# Side-chain changes in a minibinder against a thioesterase-like protein

The target is a fluoroacetyl-CoA-specific thioesterase-like domain-containing protein from Hyphomicrobiales.

Target sequence: MKDVPIGAKGSYAMLVGPQHLASQFKDAILPPVFATPMMVLAMENAALNAIREYLEPGESAVGTKVEVSHLAATPAGQWVRAEAEVVGSEGRHLAFRVAAFDETETIGTGTHERVVVDLERTGRRLEAKRREAREAKEARGATVVEAPAGPSGRP

Starting binder sequence: MKIKAKIDVELVYLDEDDPDNPRYKITAEGETDDGLKGTMILKVPPEEYNESLEEMIKFMIKNFLLN

A model of the two together, with the target as the first chain:
Amino acid sequence: MKDVPIGAKGSYAMLVGPQHLASQFKDAILPPVFATPMMVLAMENAALNAIREYLEPGESAVGTKVEVSHLAATPAGQWVRAEAEVVGSEGRHLAFRVAAFDETETIGTGTHERVVVDLERTGRRLEAKRREAREAKEARGATVVEAPAGPSGRP
Amino acid sequence: MKIKAKIDVELVYLDEDDPDNPRYKITAEGETDDGLKGTMILKVPPEEYNESLEEMIKFMIKNFLLN
């Protein structure tokens, strides 16, 4: 991971369509308005765009905190723009200020945090944990009686 | 990846910013199998989600908690 400067900015814009409305989550007669999950998605994409050039090959950034308020409703047919700014960088931990706007007003604000991870290292650790759990289960359930089905002496 | 999550939902009022505008405050805390911890705190308009709150929460956990 390259050093991420405080004040690094990113943005993300989307046109609100039928697939972005709260009505996708409910069978109701309420007005079709831009869904909170889609606003959060836009804010996270803005944060990733702020740091994308500082990530090295094989690195990813995992969201560890989302703290946001959805302040105003937005109808379909408007553009929504999210903005993110890096406000903290310590080791692999990144903190952001995030905001979203429709064509009229601020519709959401909050904070976001991401941790830069090595996808290869994360994959190896996950595989190791799966192996450890399988071996512990075999030790409890079938002491010395089963033939191995694979390299680890499977259950 | 497997995520274990604890979820709290409460109704709050934003008196200083919007005193007549209640929100569902949804708090989720989660942890991966390899010990990475995450937090999600959302204040959402209750009228848009009253009948679909469970499905919205499931979507938020799947897509934004430790993702």
């Amino acid at each position: 991971m390259k050093d991420v400067p405080i004040g690094a900015k990113g943005s993300y814009a989307m046109l609100v369509g039928p697939q972005h409305l709260a009505s996708q989550f409910k069978d109701a007669i309420l007005p079709p308005v831009f869904a909170t999950p889609m606003m959060v998605l836009a804010m996270e994409n803005a944060a990733l765009n702020a740091i994308r050039e500082y990530l090295e090959p094989g690195e990813s950034a995992v969201g560890t905190k989302v703290e946001v308020s959805h302040l105003a409703a937005t109808p379909a047919g408007q553009w929504v723009r999210a903005e993110a700014e890096v406000v903290g960088s310590e080791g692999r931990h990144l903190a952001f200020r995030v905001a979203a706007f429709d064509e009229t007003e601020t519709i959401g604000t909050g904070t976001h945090e991401r941790v830069v991870v090595d996808l290869e290292r994360t994959g190896r650790r996950l595989e190791a944990k799966r192996r450890e759990a399988r071996e512990a289960k075999e030790a409890r359930g079938a002491t010395v009686v089963e033939a191995p089905a694979g390299p680890s002496g499977r259950p | 990846m497997k995520i274990k999550a604890k979820i709290d939902v409460e109704l709050v009022y934003l008196d200083e910013d919007d005193p007549d505008n209640p929100r569902y405050k949804i708090t989720a805390e989660g942890e991966t199998d390899d010990g990475l911890k995450g937090t999600m705190i959302l204040k959402v308009p209750p009228e848009e989600y009253n009948e679909s709150l469970e499905e919205m929460i499931k979507f938020m956990i799947k897509n934004f908690l430790l993702n």

All structures and binding effects described here were predicted by computer, and none was measured in a lab.

## The binder's third strand and helix

Step 1 made three changes to the starting binder, which served as the first baseline: Met40 to Trp, Pro45 to Lys and Met60 to Val. Met40, in the third strand, grazed target Val66. Pro45, in the following loop, rested on target His70, and Met60, in the helix, lay against target Pro37 and Val40.

Predicted binding was weaker, and the set was dropped. Trp40 made fuller contact with target Val66, but Lys45 only brushed target Leu71 and Val60 had no lasting partner. The binder also shifted, and its Arg23 lost its hydrogen bonds to the backbone of target His70 and Leu71. Valine may be too short to reach the nonpolar patch that methionine covered, though any of the three changes could have contributed.

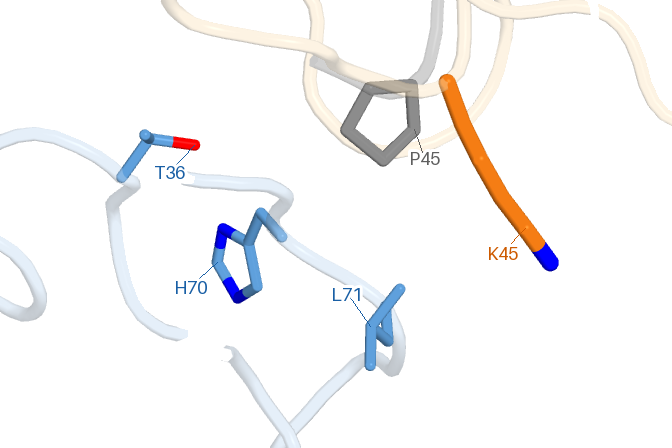
Binder Pro45 to Lys beside target Thr36, His70 and Leu71, with the old side chain in gray, the new one in orange and target residues in blue. Only one of the repeated predictions is pictured each time, with dashes for its possible hydrogen bonds; only those that persist from model to model count as bonds in the text.

Step 2 changed Phe59 to Val in the binder's helix, where the ring lay against target Pro37 and Met38. Predicted affinity was about the same, so the baseline kept Phe59. Val59 had no consistent contact with the target, while binder Phe64 gained a backbone hydrogen bond with target Gly63. Either the ring contributed little or the new bond made up for it.

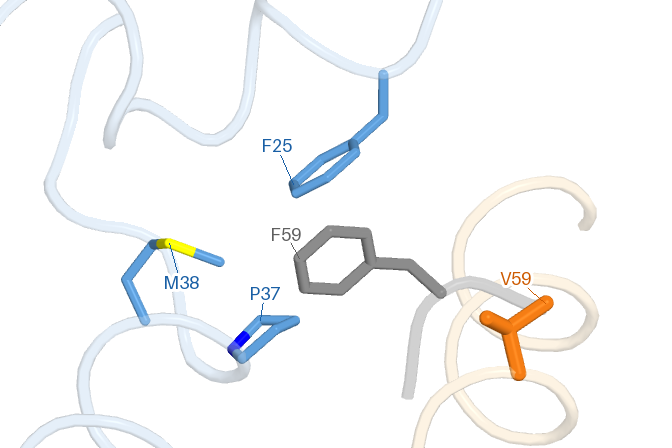
Binder Phe59 to Val, with target Phe25, Pro37 and Met38.

Step 3 combined Arg23 to Met, Ile41 to Trp and Tyr49 to Ile. Arg23 reached from the binder's second strand to the backbone of target His70 and Leu71. Ile41 paired its backbone with target Val66 and Val68 and leaned on Glu67. Tyr49, in a loop, touched target Ala22 and hydrogen-bonded to the backbone of target Thr36.

This variant was predicted to bind far worse and was discarded. It could not be placed reliably on the target, so its contacts are unknown. Methionine and isoleucine cannot replace the side-chain hydrogen bonds of arginine and tyrosine, and tryptophan might crowd the paired strands, but these possible costs cannot be separated.

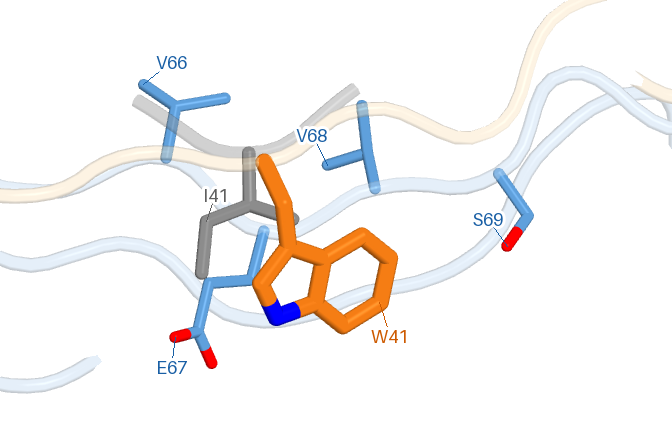
Binder Ile41 to Trp, with target Val66, Glu67, Val68 and Ser69.

In step 4, Ser52 to Tyr put a large ring at a binder helix position that had no regular target contact. The predicted effect was neutral, and serine stayed. Tyr52 did reach target Phe25 and Lys26, which suggests that extra contact in this area is not enough by itself to help.

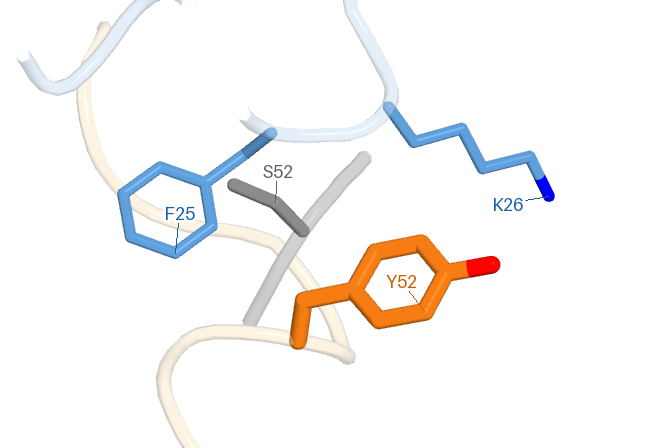
Binder Ser52 to Tyr, with target Phe25 and Lys26.

Step 5 tried Thr32 to Arg in the binder's second strand, another position without a stable partner. Predicted binding hardly moved, and the change was not kept. Arg32 skimmed target Val62, and binder Met1 settled against target Leu126. Both contacts were probably too peripheral to matter.

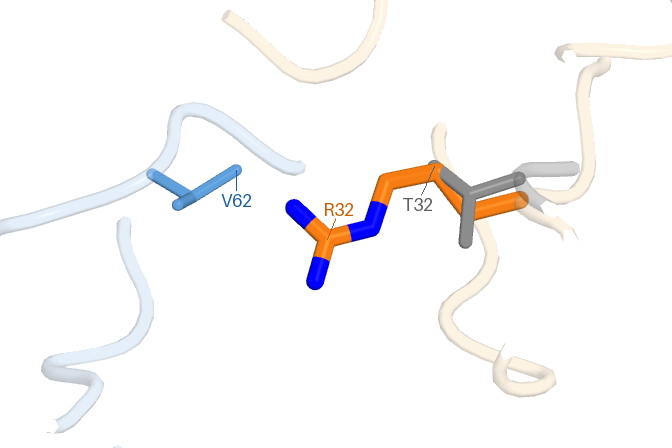
Binder Thr32 to Arg, with target Val62.

Step 6 brought together Val44 to Leu, Phe59 to Leu and Met60 to Tyr. All three faced one target helix: binder Val44 touched its Thr36, Phe59 its Pro37 and Met38, and Met60 its Pro37 and Val40.

The combination was predicted to diminish binding, so the baseline stood. Leu44 still touched target Thr36, while Leu59 only grazed target Arg154. Tyr60 lay on target Val40 and Leu41 and hydrogen-bonded to Glu44, and binder Met56 picked up target Phe25. Neither position 59 nor 60 now covered target Pro37. Since losing Phe59 had been tolerated in step 2, the rigid ring at 60 is a reasonable suspect, though Leu44 cannot be excluded.

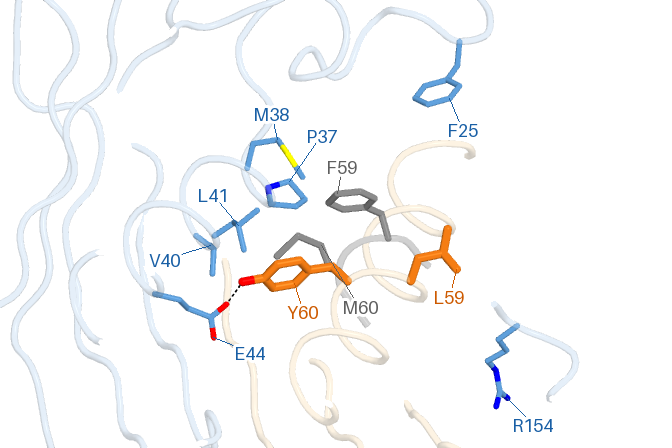
Binder Met60 to Tyr and Phe59 to Leu, with target residues including Pro37, Met38, Val40, Leu41 and Glu44.

## The loop between the third strand and the helix

Step 7 changed Glu48 to Tyr in the binder loop, where the glutamate rested against target Val33. Predicted affinity was lower, and Glu48 was retained. Tyr48 kept that contact and added target His70. The binder moved as well, bringing its Met40 onto target Val66 and its Leu42 onto target Thr36. The added contacts do not explain the decline, although fitting the ring may have required a less favorable placement.

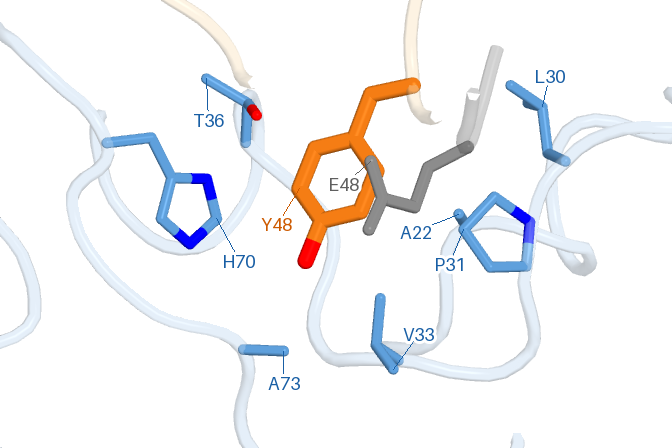
Binder Glu48 to Tyr, with target residues including Ala22, Val33, Thr36 and His70.

Step 8 was a single change in the same loop, Pro45 to Phe, at the residue that sat on target His70. It was predicted to boost binding, and this design became the baseline. Phe45 kept His70 and extended over target Ala72 and Ala73. The binder shifted, and its Phe64 formed a backbone hydrogen bond with target Gly63.

Small alanine side chains plausibly leave a shallow surface that a flat ring covers better than proline does. The Gly63 bond had also appeared in step 2 without a net benefit, which points toward the ring's own contacts as the reason.

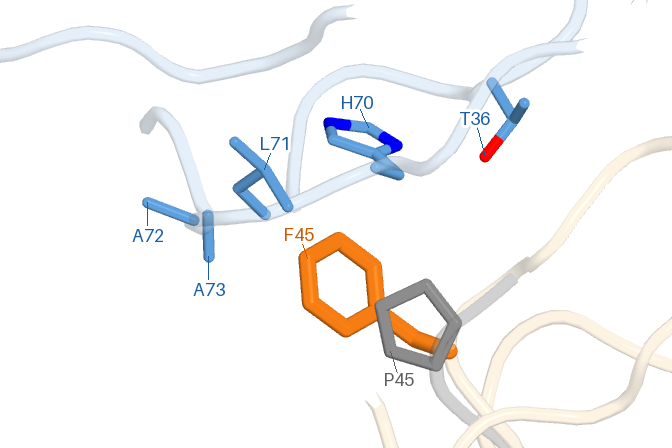
Binder Pro45 to Phe, with target Thr36, His70, Leu71, Ala72 and Ala73.

Step 9 applied Met1 to Glu, Arg23 to Gly, Glu47 to Gln and Glu48 to Arg. In the new baseline, Met1 lightly touched target Lys129, and Glu47 brushed target Ser23 and Gln24. Arg23 still held the backbone of target His70 and Leu71, while Glu48 now hydrogen-bonded to both the backbone and side chain of target Thr36.

The predicted effect was negative, and none of the four was kept. No new residue held a steady contact, and the binder moved so that Phe45 left its patch. Binder Glu51 stepped in at target Ala22, Ala35 and Thr36, apparently without making up the loss. Glycine has no side chain to donate hydrogen bonds, and arginine cannot accept them as glutamate does, so the set probably removed two polar anchors at once.

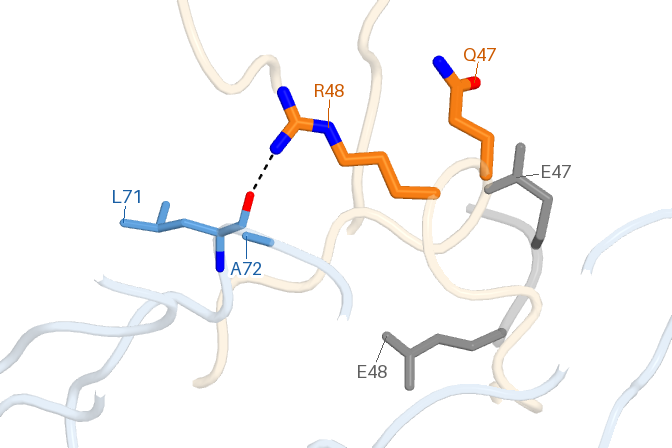
Binder Glu47 to Gln and Glu48 to Arg, with the old binder laid onto the new pose and target Leu71 and Ala72 drawn.

## Along the helix and the paired strands

Step 10 made four changes in and just before the binder's helix: Asn50 to Ser, Ser52 to Glu, Met56 to Lys and Phe64 to Met. Asn50 grazed target Ser23, Ser52 had no regular partner, and Met56 lay on target Pro37. Phe64 sat against target Gly63 and Thr64, with its backbone bonded to Gly63.

Predicted binding was stronger, and all four entered the baseline. Ser50 made no lasting contact, but Glu52 hydrogen-bonded to target Ser23. Lys56 stayed on target Pro37, presumably through its hydrocarbon stem. Met64 preserved the contacts of phenylalanine and added target Lys65, while binder Glu48 nestled against target Thr36. A flexible methionine may follow the target strand better than a ring, but no change here was tested alone.

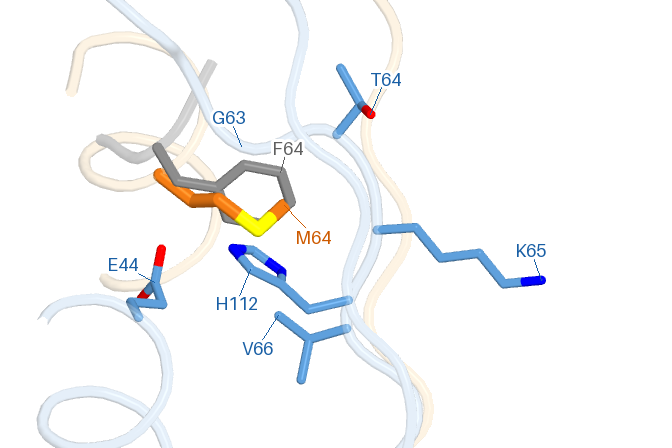
Binder Phe64 to Met, with target Glu44, Gly63, Thr64, Lys65, Val66 and His112.

Step 11 tried Asp8 to Ser, Lys43 to Tyr and Ile57 to Val. Of these binder residues only Lys43 engaged the target, pairing its backbone with Val68 and His70 and resting on Ser69. Predicted affinity stayed level, and the baseline was unchanged. Tyr43 made the same contacts, and Ser8 and Val57 remained out of the interface. Binder Leu14 traded target Leu71 for Ser69, and Met64 added target Val66. Strand pairing uses main-chain atoms, which likely explains the tolerance at position 43.

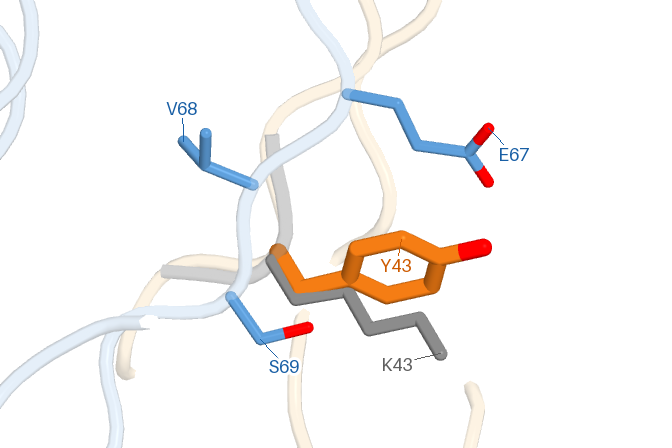
Binder Lys43 to Tyr, with target Glu67, Val68 and Ser69.

Step 12 combined Phe45 to Ile, Glu48 to Arg, Ser50 to Thr and Leu66 to His. Phe45 covered target His70, Ala72 and Ala73, and Glu48 lay against target Ala22 and Thr36, hydrogen-bonding to the latter. Ser50 had no stable partner, and binder Leu66 just reached target Val62.

Predicted affinity was far lower, and the set was rejected. Ile45 retained only target Ala73, and Arg48 only target Ala22. Thr50 and His66 made glancing contacts with target Phe25 and Val62, respectively. Binder Thr39 gained target Lys65, while binder Leu36 lost target Thr64. The likeliest cause is the combined loss of the ring's coverage and the hydrogen bonds to target Thr36.

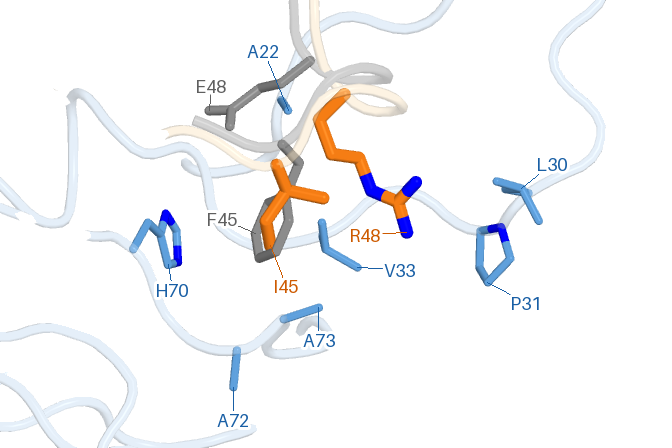
Binder Glu48 to Arg and Phe45 to Ile, with target residues including Ala22, His70, Ala72 and Ala73.

Step 13 took Lys43 to Tyr by itself, at the binder position paired with target Val68 and His70 and touching Ser69. The design was predicted to bind about as well as the baseline, so lysine stayed. Tyrosine preserved those contacts, and binder Leu14 again let go of target Leu71. This supports the idea that the backbone matters more than the side chain here.

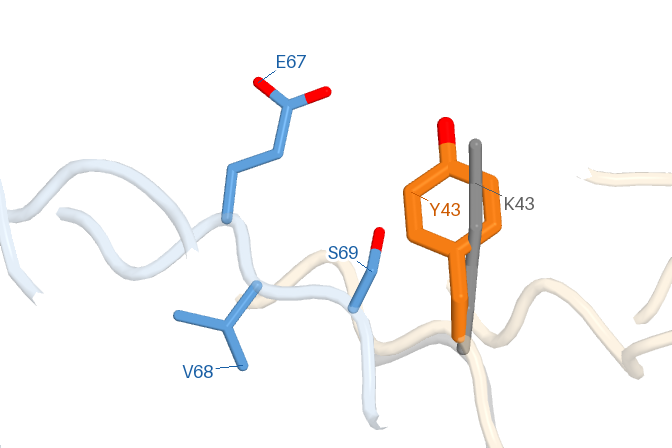
Binder Lys43 to Tyr beside the target strand at Glu67, Val68 and Ser69.

## The flanking loops and the center of the interface

Step 14 introduced Glu29 to His, Asp33 to Glu and Leu36 to Met. Glu29, in the binder's second strand, had no consistent target contact, and Asp33, in the next loop, brushed target Lys129. Leu36, in the third strand, lay against target Thr64 and Val115.

The predicted effect was positive, and the three changes were carried forward. Neither His29 nor Glu33 held on to the target, and Met36 merely grazed target Val62, so the contacts do not account for the gain. An effect on the binder's own fold is possible, but that is speculation.

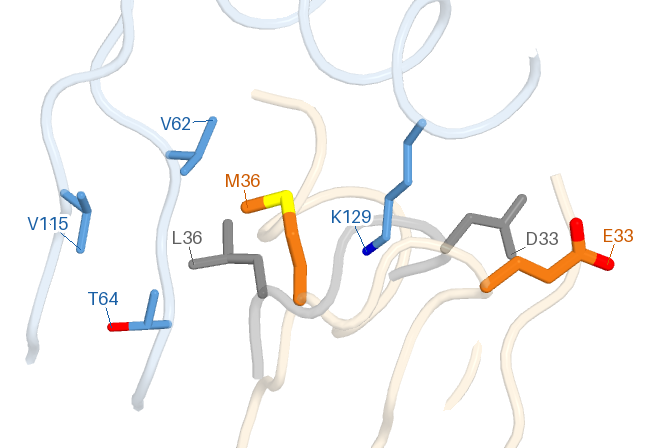
Binder Leu36 to Met and Asp33 to Glu, with target Val62, Thr64, Val115 and Lys129.

Step 15 changed Leu14 to Tyr, Glu47 to Trp and Met60 to Ser. The binder loop residues Leu14 and Glu47 rested on target Leu71 and Phe25, respectively, and Met60 covered target Pro37 and Val40.

The variant was predicted to bind worse and was set aside. Tyr14 lost steady contact, Trp47 moved to target Leu30, and Ser60 scarcely reached target Pro37, which binder Lys56 also left. New contacts from binder Leu42, Phe45 and Glu52 to target Thr36, Leu71 and Ser23 did not compensate. A small polar serine probably leaves the nonpolar helix face uncovered, in line with steps 1 and 6, although Met60 was again changed alongside other residues.

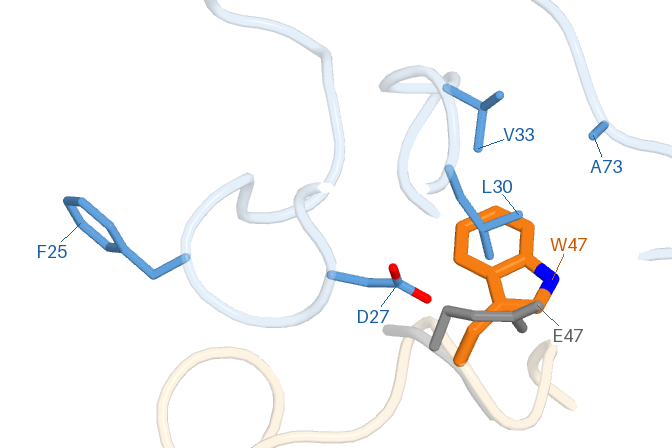
Binder Glu47 to Trp, with target Phe25, Asp27, Leu30, Val33 and Ala73.

Step 16 tried Asp34 to Leu, Leu42 to Tyr and Lys43 to Leu. Asp34, in a binder loop, touched target Leu126. Leu42 sat loosely among target Thr36, Val40, Val66 and Val68, and Lys43 was paired with the target strand.

Together they were predicted to diminish binding, leaving the baseline as it was. Leu34 spread over target Arg125, Leu126 and Lys129, and binder Met1 and Glu33 joined it on that helix. Tyr42 pressed on target Thr36, Pro37 and Val40, and Leu43 kept the pairing. With so much added contact, the cause is unclear. One possibility is that tyrosine is too bulky or too polar for the space between the target's helix and strand.

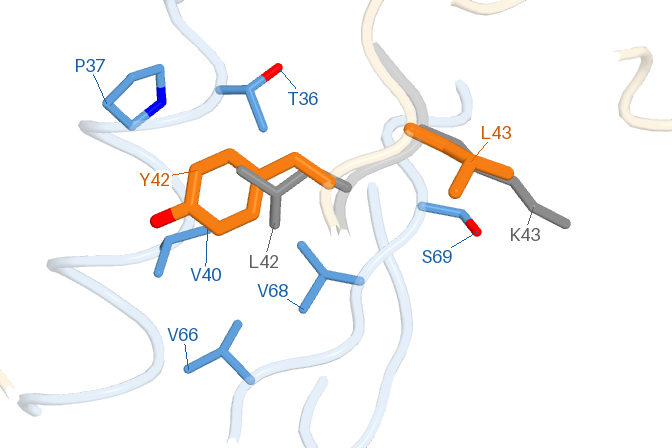
Binder Leu42 to Tyr and Lys43 to Leu, with target Thr36, Pro37, Val40, Val66, Val68 and Ser69.

Step 17 reversed a charge with Glu16 to Lys, at a binder loop position with no regular target partner. Predicted binding was essentially unchanged, and glutamate stayed. Lys16 found no partner either, so the charge was probably too distant to matter.

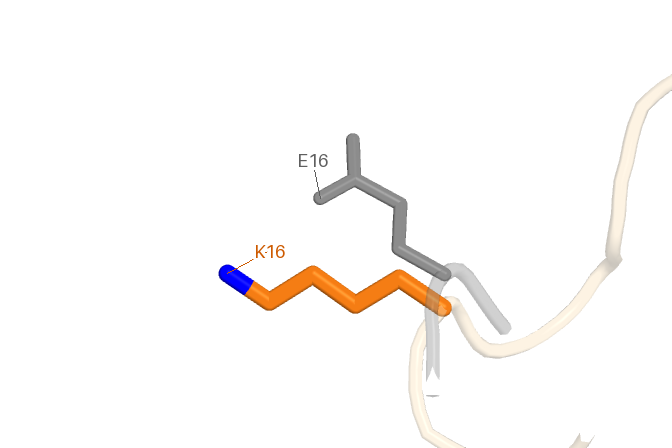
Binder Glu16 to Lys, with no target residue close enough to be drawn.

Step 18 returned to Phe59 to Val, now in a baseline where the binder's ring no longer had a lasting target contact. The predicted effect was neutral, and the change was not adopted. Val59 also stayed clear of the target. Together with step 2, this suggests that the interface did not depend on a ring at this position.

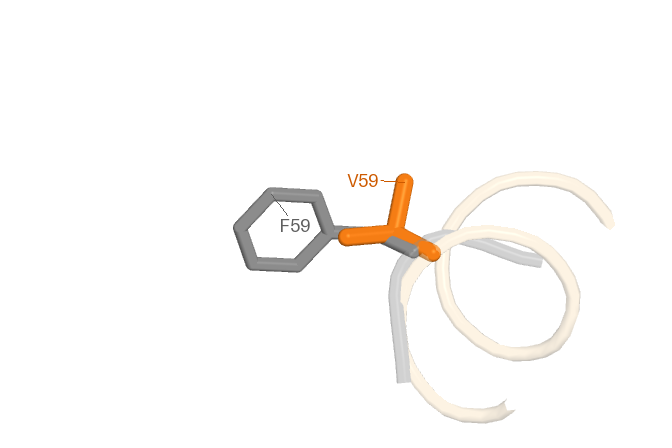
Binder Phe59 to Val, with no target residue near enough to show.

## What this target wants from a binder

The best design was the baseline from step 14, which was predicted to bind far better than the starting binder. It carried Pro45 to Phe from step 8, the four changes of step 10 and the three of step 14.

Final binder sequence: MKIKAKIDVELVYLDEDDPDNPRYKITAHGETEDGMKGTMILKVFPEEYSEELEEKIKFMIKNMLLN

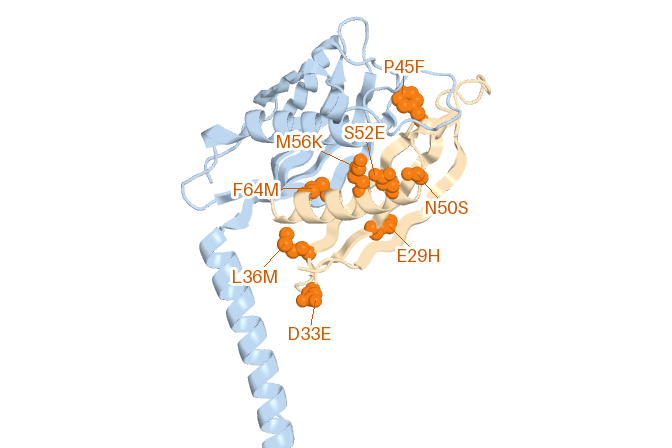
The whole final complex, with the target in pale blue, the binder in pale orange and side chains that differ from the start as orange spheres.

The predictions favor a binder that pairs a strand with the target's own. Binder Thr39, Ile41 and Lys43 made backbone hydrogen bonds along target Thr64, Val66, Val68 and His70, and position 43 accepted either lysine or tyrosine. At one end, binder Arg23 donated hydrogen bonds to the backbone of target His70 and Leu71. At the other, the backbones of binder Met64 and Asn67 bonded to target Gly63 and Arg114, with the flexible Met64 also lying against target Glu44, Thr64 and Lys65.

Around that pairing, the clearest preference is for phenylalanine at binder position 45, covering target His70, Ala72 and Ala73. The predictions also favor glutamate at 48, to accept hydrogen bonds from target Thr36, and a long, flexible, nonpolar methionine at 60, over target Pro37 and Val40. The evidence for Arg23, Met60 and Met64 comes only from grouped changes.

The predictions argue against tyrosine at binder position 48. Less directly, they disfavor arginine at 48, lysine or isoleucine at 45, replacing Arg23 or Met60, and large aromatic residues at 41 or 42. The changes tried at 16, 32, 43 and 59 made little difference on their own, and added contact alone was a poor guide to stronger predicted binding.